The target is a DUF1353 domain-containing protein from Fusobacterium, and the sequence used here may be just one domain of it. The site spans strands, loops and helices, and the binder is an antibody Fv.

Target sequence: MELNPLLTEPIGERKWILREEYRYEVNGYVITVPKGFQTDLASVPRVLWVFFPPFGKYTRAAIIHDYLYSELNDTGINRYWADKIFYHIMQELGVAGYKRASMYRAVRLFGEPAWKKKLKNEGYTEQAIVDHTEEALKYNKKIKEMLKL

Starting binder: VH: DVQLQESGPSLVKPSQTLSLTCSVTGDLSPNSAFSWIRKFPGNRLEYMGYVNYKGYTYYNPSLKSRISITRDTSKNQYYLDLNSVTTEDTATYYCANKKLYYWGQGTLVTVSA VL: DIVLTQSPATLSVTPGNSVSLSCRASQSVDIKLHWYQQKSHESPRLLIKYAFVRFSGIPSRFSGSGSGTDFTLSINSVETEDFGMYFCQQSQQFPPTFGGGTKLEIK

The predicted pose of the binder on its target:
């Protein structure tokens, strides 16, 4: 659920900056995108911008997704749940089923380079959470409990 | 491959301003932000504040009247100024990224008459 | 500010044995609790982020658990290079705060 209006300012070709923090609630969990966050929506493949321009209802979900894919993400939410949240927000905001399914599939299939860039900016040389390890299962369970999805 | 290195004087007299530089090398994102942290004798760590790429700053309220963190994007340098120091400000000072995932080597600053 | 209380202050262990370090928060920090190691004359090294997630290059003998207010760092089969100081740090509320540390030393 959107908790306040999204206020962005263009700062270049296909680049925006948040003028105020933007808060979105997912089943009681609040995601806060900080004031001054710069985004070009790079976590979403650009080929889909031809079919689904980055405006309107989609833009809100994409900004949250881009934040979760950034080094500023302080939520602990991993890539799998960041992509699930993207689908969930699009659904809550009334994005048509075929559009939100296509966008979700695209970030699942093609979002890994953007996520690896986030990890590089955080100082990782190479690391991923493996869903099949006992630690990965415990971590995913805690994220699922937090988001109630 | 981002690297951080602190530099500045190792000795500062009481009532003066402590000034340190964090030099950053490597590729930075447009959302990069950097923090200053200090470790007192006795192994107590205190977060001091951070500055983002746009120059927005957030300071620990315990230091708000004395601290200034600034940046020079042309030099990839981040600066800490702590005014009106006392012997209680003697610590090892570190710079790090905002989330504290990677740290500089640290520099010991002694405040002594 | 959120106060983090670490226990014990000192933990003596023979290499090869396993240990657990405790961190308790004065109020809920959800999963935003992180663990660092600091050896003499070195910078802090991130071990575990978000209570559970090992950072890049951290050996699998380190693991974390907990949520809310009670957190544990576990080290299976302590090695000689593991001796040093261990700190927890919260990022739920600004300013981030650190625990007082646990010294891990050879028995």
């Amino acid at each position: 659920m959107e908790l306040n209006p999204l206020l962005t300012e263009p700062i270049g070709e296909r680049k925006w900056i948040l003028r105020e923090e933007y808060r979105y609630e997912v089943n009681g969990y609040v995601i806060t995108v900080p004031k001054g966050f710069q985004t070009d929506l790079a976590s979403v493949p650009r080929v889909l911008w031809v079919f689904f321009p980055p405006f309107g209802k989609y833009t809100r979900a994409a900004i949250i997704h881009d934040y979760l894919y950034s080094e500023l993400n302080d939520t602990g939410i991993n890539r799998y749940w960041a992509d699930k949240i993207f689908y969930h927000i699009m659904q809550e905001l009334g994005v048509a089923g075929y559009k939100r399914a296509s966008m979700y599939r695209a970030v699942r299939l093609f979002g890994e380079p953007a996520w690896k860039k986030k990890l590089k900016n955080e100082g990782y040389t190479e690391q991923a959470i493996v869903d099949h390890t006992e630690e990965a299962l415990k971590y995913n369970k805690k994220i699922k409990e937090m988001l109630k999805l | 491959d981002v690297q951080l290195q602190e530099s500045g004087p190792s000795l500062v007299k009481p009532s003066q301003t402590l000034s340190l530089t964090c030099s950053v090398t490597g590729d930075l994102s447009p959302n990069s932000a950097f923090s200053w942290i200090r470790k007192f004798p006795g192994n107590r760590l205190e977060y001091m504040g951070y500055v983002n790429y746009k120059g927005y700053t957030y300071y620990n309220p315990s230091l708000k009247s004395r601290i200034s963190i600034t940046r020079d994007t042309s030099k990839n340098q981040y600066y800490l100024d702590l005014n009106s120091v006392t012997t209680e400000d003697t610590a090892t000072y570190y710079c790090a990224n905002k989330k504290l995932y990677y740290w500089g080597q640290g520099t010991l600053v002694t405040v002594s008459a | 500010d959120i106060v983090l209380t670490q226990s014990p202050a000192t933990l003596s262990v023979t290499p090869g044995n396993s240990v657990s370090l405790s961190c308790r928060a004065s109020q809920s920090v959800d999963i935003k609790l992180h663990w660092y190691q600091q050896k003499s004359h070195e910078s802090p090294r991130l071990l575990i982020k978000y209570a559970f997630v090992r950072f890049s290059g951290i050996p699998s003998r380190f693991s974390g658990s907990g949520s809310g207010t009670d957190f544990t760092l576990s080290i299976n089969s302590v090695e000689t290079e593991d001796f040093g100081m261990y700190f927890c740090q919260q990022s739920q509320q600004f300013p981030p705060t650190f625990g007082g540390g646990t010294k891990l030393e050879i028995k």

All structures and outcomes come from computation, not from experiment. Numbering is sequential along each chain and follows no antibody scheme. Binder residues are labelled heavy or light, and all others belong to the target.

At the start, CDR-H1 and CDR-H2 lie against Ile17, the stretch from Lys35 to Gln38, and Glu71 and Leu72. CDR-H3 reaches Glu122, while the light chain covers Asp74, Tyr124 and the helix around Tyr139. Each variant is made from, and compared with, the baseline, meaning the best design so far.

## Variant 1: heavy 30 and light 32

Relative to the baseline, heavy P30L with light K32L greatly weakens the predicted association. Heavy Pro30 hydrogen-bonds through its backbone to Gln38, and light Lys32 forms a salt bridge with Asp74 and rests against Thr75. The variant cannot be placed reliably on the target. Lost loop rigidity or lost charge pairing could be responsible.

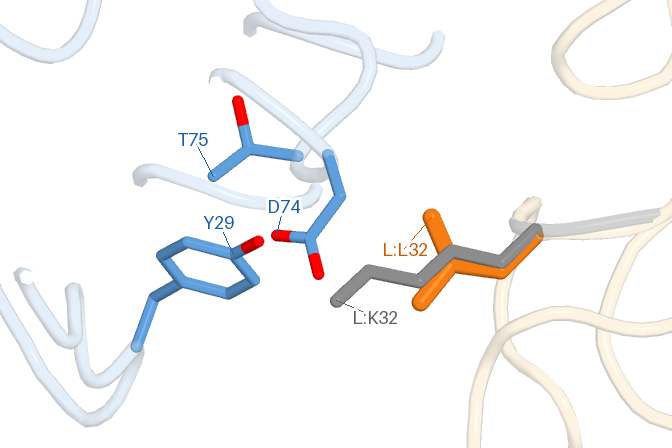
Light K32L overlaid on the baseline pose, with the old side chain gray, the new one orange, and target Tyr29, Asp74 and Thr75 blue. Dashes in these pictures mark polar contacts in a single prediction; only those that persist from model to model count as bonds in the text.

## Variant 2: heavy 32 and 102

With heavy S32D and Y102W, the binder is predicted to bind much less tightly. Heavy Ser32 grazes Glu71, and heavy Tyr102 lies against Glu122 and Gly123. No dependable pose emerges afterwards. Aspartate may repel Glu71 and tryptophan may be too bulky, but their effects cannot be separated.

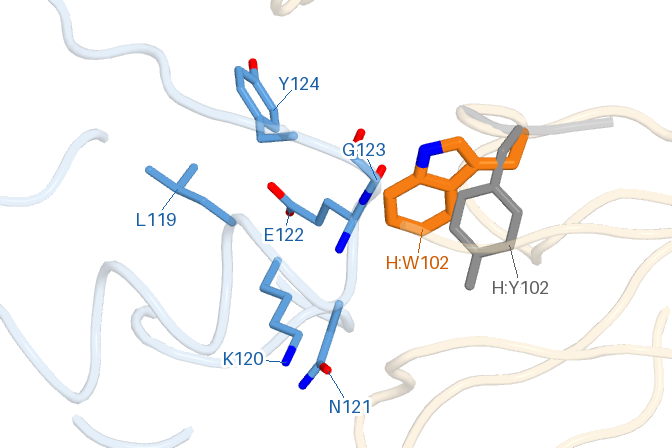
Heavy Y102W overlaid on the baseline pose, beside target residues Leu119 to Tyr124.

## Variant 3: heavy 32

Here the replacement is heavy S32N alone, and predicted binding worsens sharply. The pose is again uncertain. Since even a neutral amide is costly, this position beside Glu71 probably needs a side chain as small as serine.

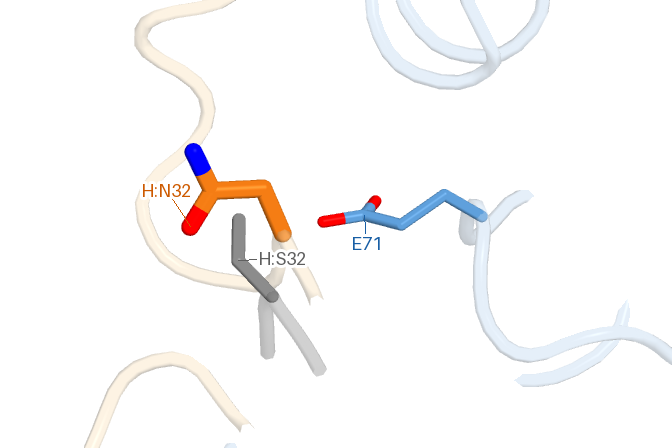
Heavy S32N with target Glu71.

## Variant 4: light 55

After light F55L, the modelled binder holds the target more loosely than the baseline does. Phenylalanine covers Gly123 and Tyr124, whereas leucine reaches only Tyr124, which also loses its hydrogen bond from light Lys49. New contacts from heavy Tyr53 to Gly36 and Gln38 do not compensate. A flat ring seems to fit this loop better than a branched side chain.

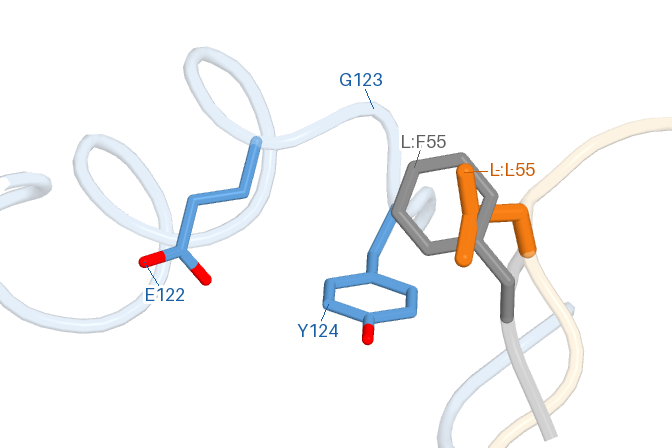
Light F55L with target Glu122, Gly123 and Tyr124.

## Variant 5: heavy 52

If you make heavy N52L, predicted binding goes up. Asparagine has no lasting contact, but leucine settles against Gly36 and Leu72, plausibly covering a nonpolar patch. Elsewhere, heavy Tyr56 reaches Ile17, heavy Tyr58 hydrogen-bonds to the Lys35 backbone, and heavy Lys98 pairs with Asp74, although light Lys32 loses its bond to the Asp74 backbone. This variant becomes the baseline.

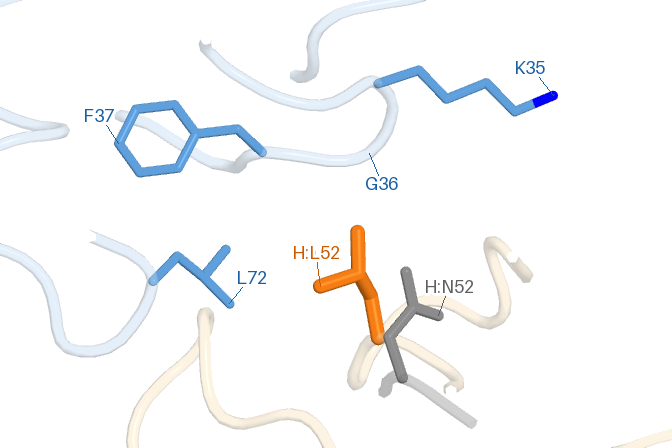
Heavy N52L with target Lys35, Gly36, Phe37 and Leu72.

## Variant 6: heavy 31 and light 52

Together, heavy N31H and light F52Q greatly weaken the computed association. Heavy Asn31 nestles against Phe37, Gln38 and Leu72 and hydrogen-bonds to the Gln38 backbone, while light Phe52 leans on Tyr139 and Lys142. The variant has no trustworthy pose, so the damage could lie in either patch or both.

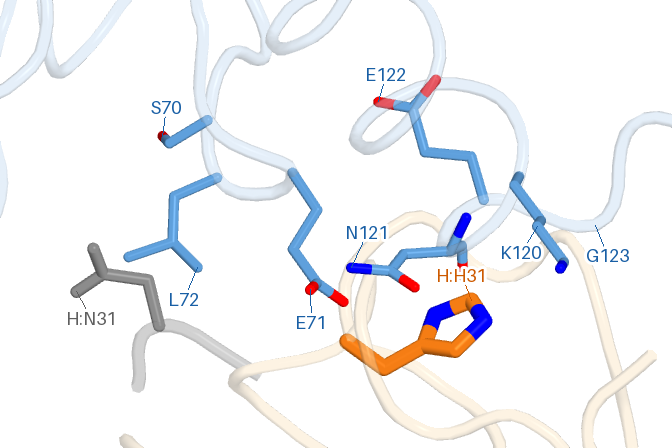
Heavy N31H overlaid on the baseline pose, with target Ser70 to Leu72 and Lys120 to Gly123.

## Variant 7: heavy 56 and 99

With heavy Y56D and K99H, the binder is expected to bind about as tightly. Aspartate gives up most of the tyrosine's packing against Ile17, Lys35 and Gly36. Histidine loses the lysine's salt bridge to Glu122, but removes a like charge near Lys118 and hydrogen-bonds along the backbone from Glu71 to Asn73. Gains and losses may cancel, and neither replacement is kept.

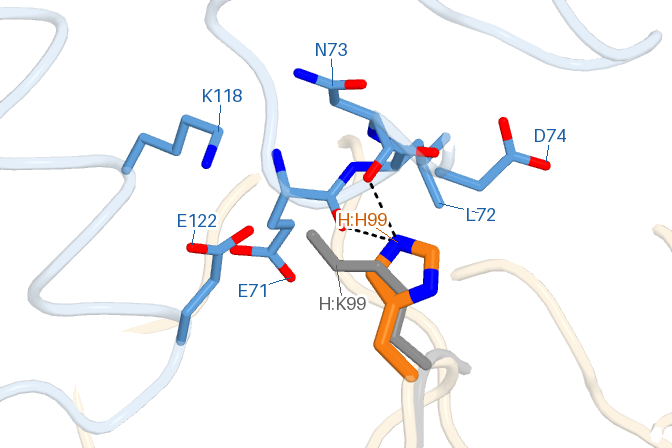
Heavy K99H with target Glu71 to Asp74, Lys118 and Glu122.

## Variant 8: heavy 32 and light 52

This variant combines heavy S32N with light F52Q, and predicted binding is far worse. The hydrogen bond that heavy Ser32 now makes to Glu71 disappears, as does the packing of light Phe52 against Tyr139 and Lys142. The binder shifts, and neither new side chain finds a stable partner. Variant 3 suggests that heavy S32N could suffice, leaving the cost of light F52Q unknown.

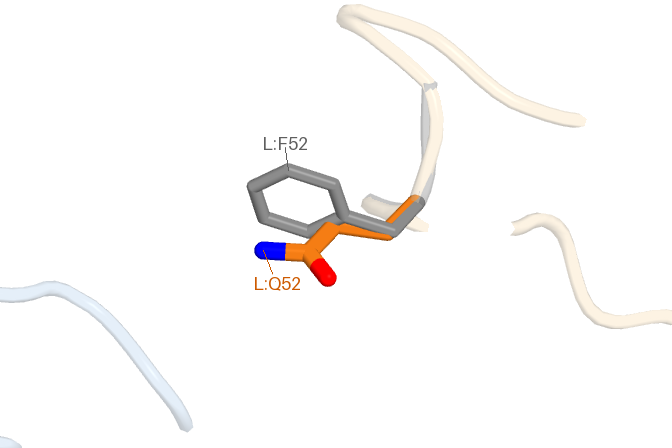
Light F52Q, with the old binder overlaid on the new pose and no target residue near enough to draw.

## Variant 9: heavy 50

After heavy Y50F, the modelled binder holds on about as tightly as the baseline. Tyrosine only brushes Pro34 and phenylalanine makes no consistent contact, so the hydroxyl appears to contribute little. The baseline stands.

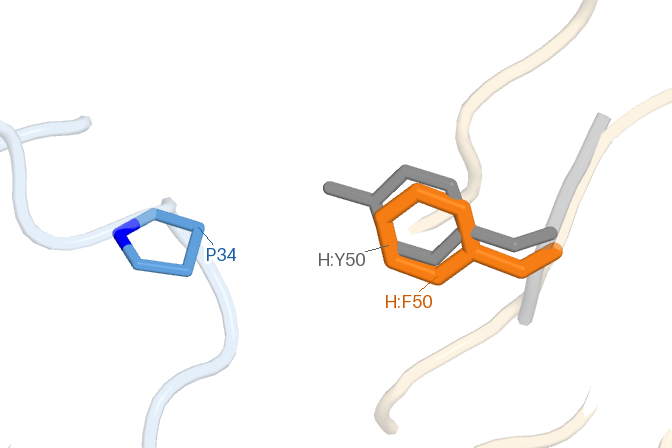
Heavy Y50F with target Pro34.

## Variant 10: heavy 52 and 56

If you make heavy L52D and Y56L, predicted binding drops steeply. Heavy 52 loses Gly36 and Leu72, and heavy 56 loses Ile17, Lys35 and Gly36. CDR-H1 also gives up contacts with Gln38 and Glu71. A carboxylate is probably ill suited to the nonpolar patch, though losing the neighbouring ring may contribute.

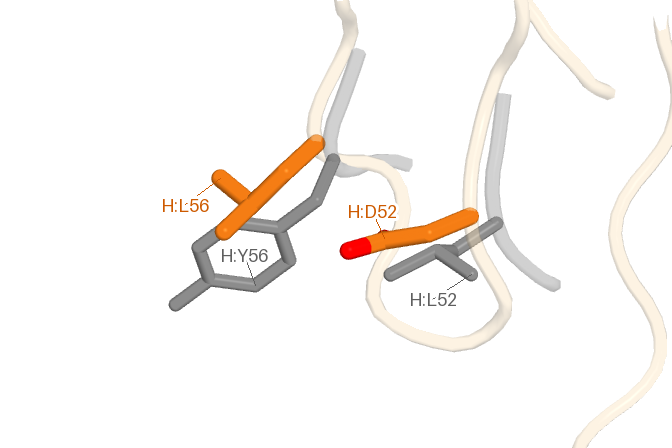
Heavy L52D and Y56L, with the old binder overlaid on the new pose and no target residue near enough to draw.

## Variant 11: heavy 52

Relative to the baseline, heavy L52Y leaves the predicted association essentially unchanged. Tyrosine retains the contacts with Gly36 and Leu72, adds Phe37, and hydrogen-bonds to the backbones of Gly36 and Gln38. Losses elsewhere, including the bond from heavy Tyr58 to Lys35, may offset these gains. The patch seems to accept either large side chain, and leucine stays.

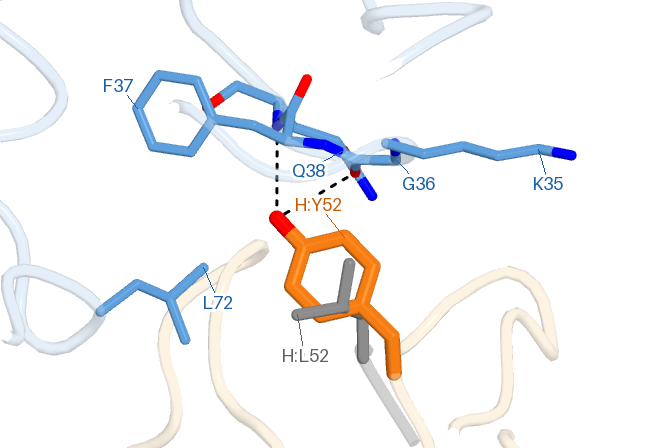
Heavy L52Y with target Lys35 to Gln38 and Leu72.

## Variant 12: light 53 and 91

With light V53L and S91R, the binder is predicted to bind more tightly. Leucine rests against Tyr139 as valine does. Serine hardly reaches Asp74, whereas the long, positive arginine forms a salt bridge with it, and light Tyr50 moves its hydrogen bond from the Asp74 backbone to the side chain. The charge pair is a plausible explanation, but neither replacement is tested alone. Both enter the baseline.

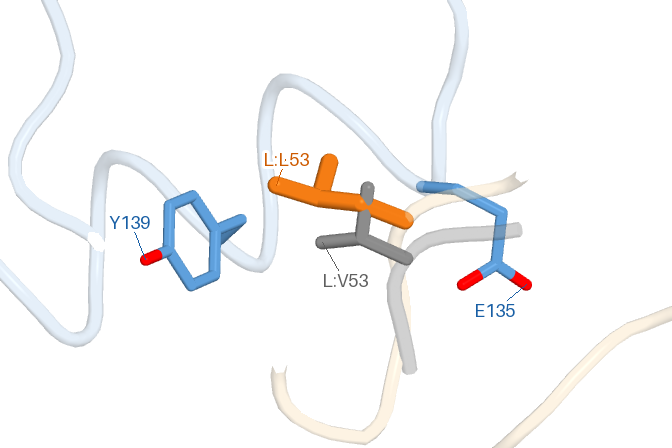
Light V53L with target Glu135 and Tyr139.

## Variant 13: light 51

The replacement here is light A51I, and predicted binding holds. Neither side chain engages the target steadily. Light Arg91 gains packing against Asp74 while light Phe52 loses Lys142, and the replacement is not carried forward.

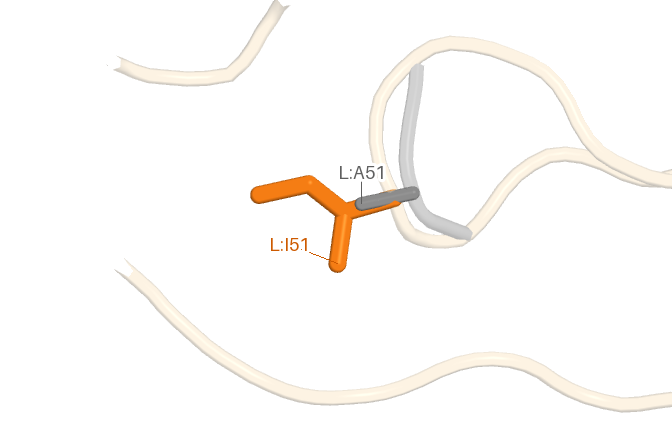
Light A51I, with no target residue near enough to draw.

## Variant 14: heavy 31 and 53

After heavy N31Y and Y53R, the modelled grip is looser than the baseline's. Tyrosine abandons the asparagine's contacts with Phe37, Gln38 and Leu72 and only skims Glu71 and Asn121. Arginine loses the faint contact of heavy Tyr53 with Gln38. Heavy Ser29 and Pro30 also lose hydrogen bonds, suggesting that CDR-H1 is displaced, perhaps by the larger ring.

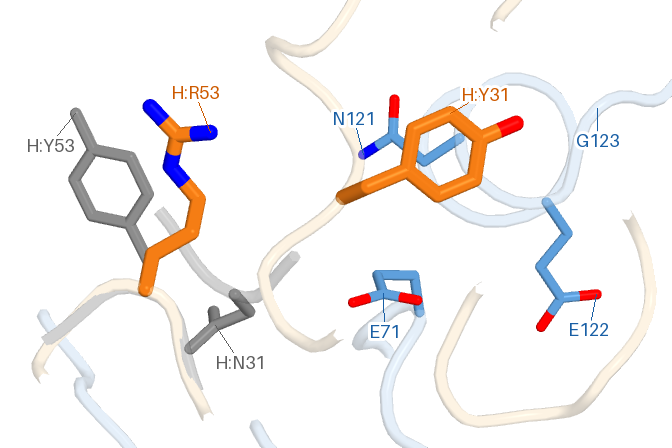
Heavy N31Y and Y53R, with the old binder overlaid on the new pose, beside target Glu71 and Asn121 to Gly123.

## Variant 15: heavy 29 and 54

If you make heavy S29G and K54G, predicted binding stays about level. Heavy 29 loses its hydrogen bond to Glu71, heavy 54 loses its packing against Ile17 and Gln38, and heavy Pro30 no longer bonds to Gln38. The contacts do not explain why this costs so little. Neither glycine is kept.

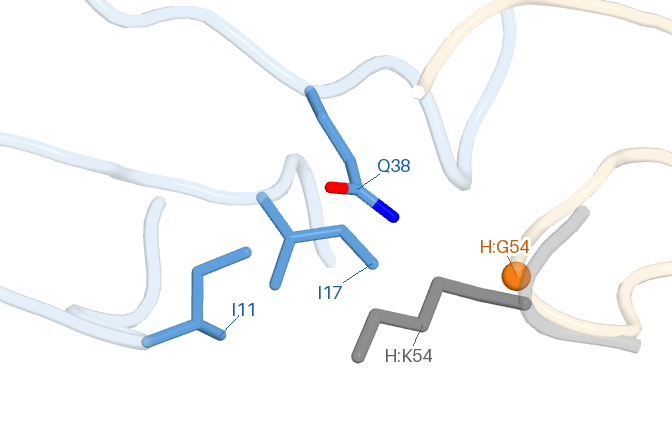
Heavy K54G with target Ile11, Ile17 and Gln38.

## Variant 16: heavy 29 and 52

Relative to the baseline, heavy S29D with L52S weakens the predicted association. Aspartate gains a hydrogen bond to Asn121 but puts a negative charge beside Glu71, the former partner of heavy Ser29. The small serine at heavy 52 loses Gly36 and Leu72. Repulsion and lost packing may both matter, and the baseline stands.

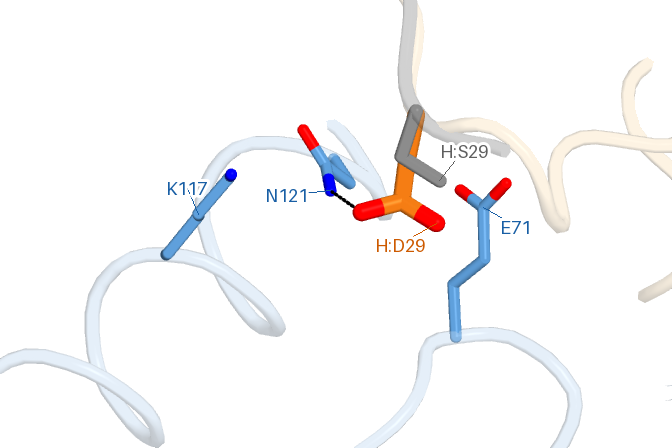
Heavy S29D with target Glu71, Lys117 and Asn121.

## What the predictions favor

The best design is variant 12, which carries heavy N52L, light V53L and light S91R and is predicted to bind far better than the start, with a confidently modelled interface.

Final binder: VH: DVQLQESGPSLVKPSQTLSLTCSVTGDLSPNSAFSWIRKFPGNRLEYMGYVLYKGYTYYNPSLKSRISITRDTSKNQYYLDLNSVTTEDTATYYCANKKLYYWGQGTLVTVSA VL: DIVLTQSPATLSVTPGNSVSLSCRASQSVDIKLHWYQQKSHESPRLLIKYAFLRFSGIPSRFSGSGSGTDFTLSINSVETEDFGMYFCQQRQQFPPTFGGGTKLEIK

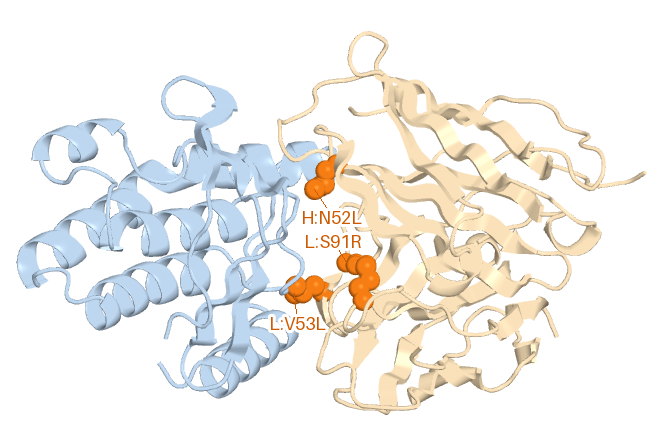
The whole final complex, with the target pale blue, the binder pale orange, and side chains that differ from the start as orange spheres.

The clearest preferences come from single replacements. The predictions favor a sizeable side chain with nonpolar surface, leucine or tyrosine, at heavy 52 against Gly36 and Leu72. They also favor a small serine at heavy 32 beside Glu71, and an aromatic ring at light 55 against Tyr124.

Paired replacements give less certain support for arginine at light 91 facing Asp74, together with leucine at light 53 on Tyr139, and for a compact asparagine at heavy 31 bonding to the Gln38 backbone. Heavy Pro30, heavy Tyr102, light Lys32 and light Phe52 are prudent to retain, since each is replaced only in pairs that fare badly. Heavy 50 and light 51 tolerate the replacements tried, as do heavy 54 and 99 within their pairs.

The predictions argue against enlarging heavy 32 and, more tentatively, against rings at heavy 31, acidic side chains near Glu71, and short polar or charged residues at heavy 52.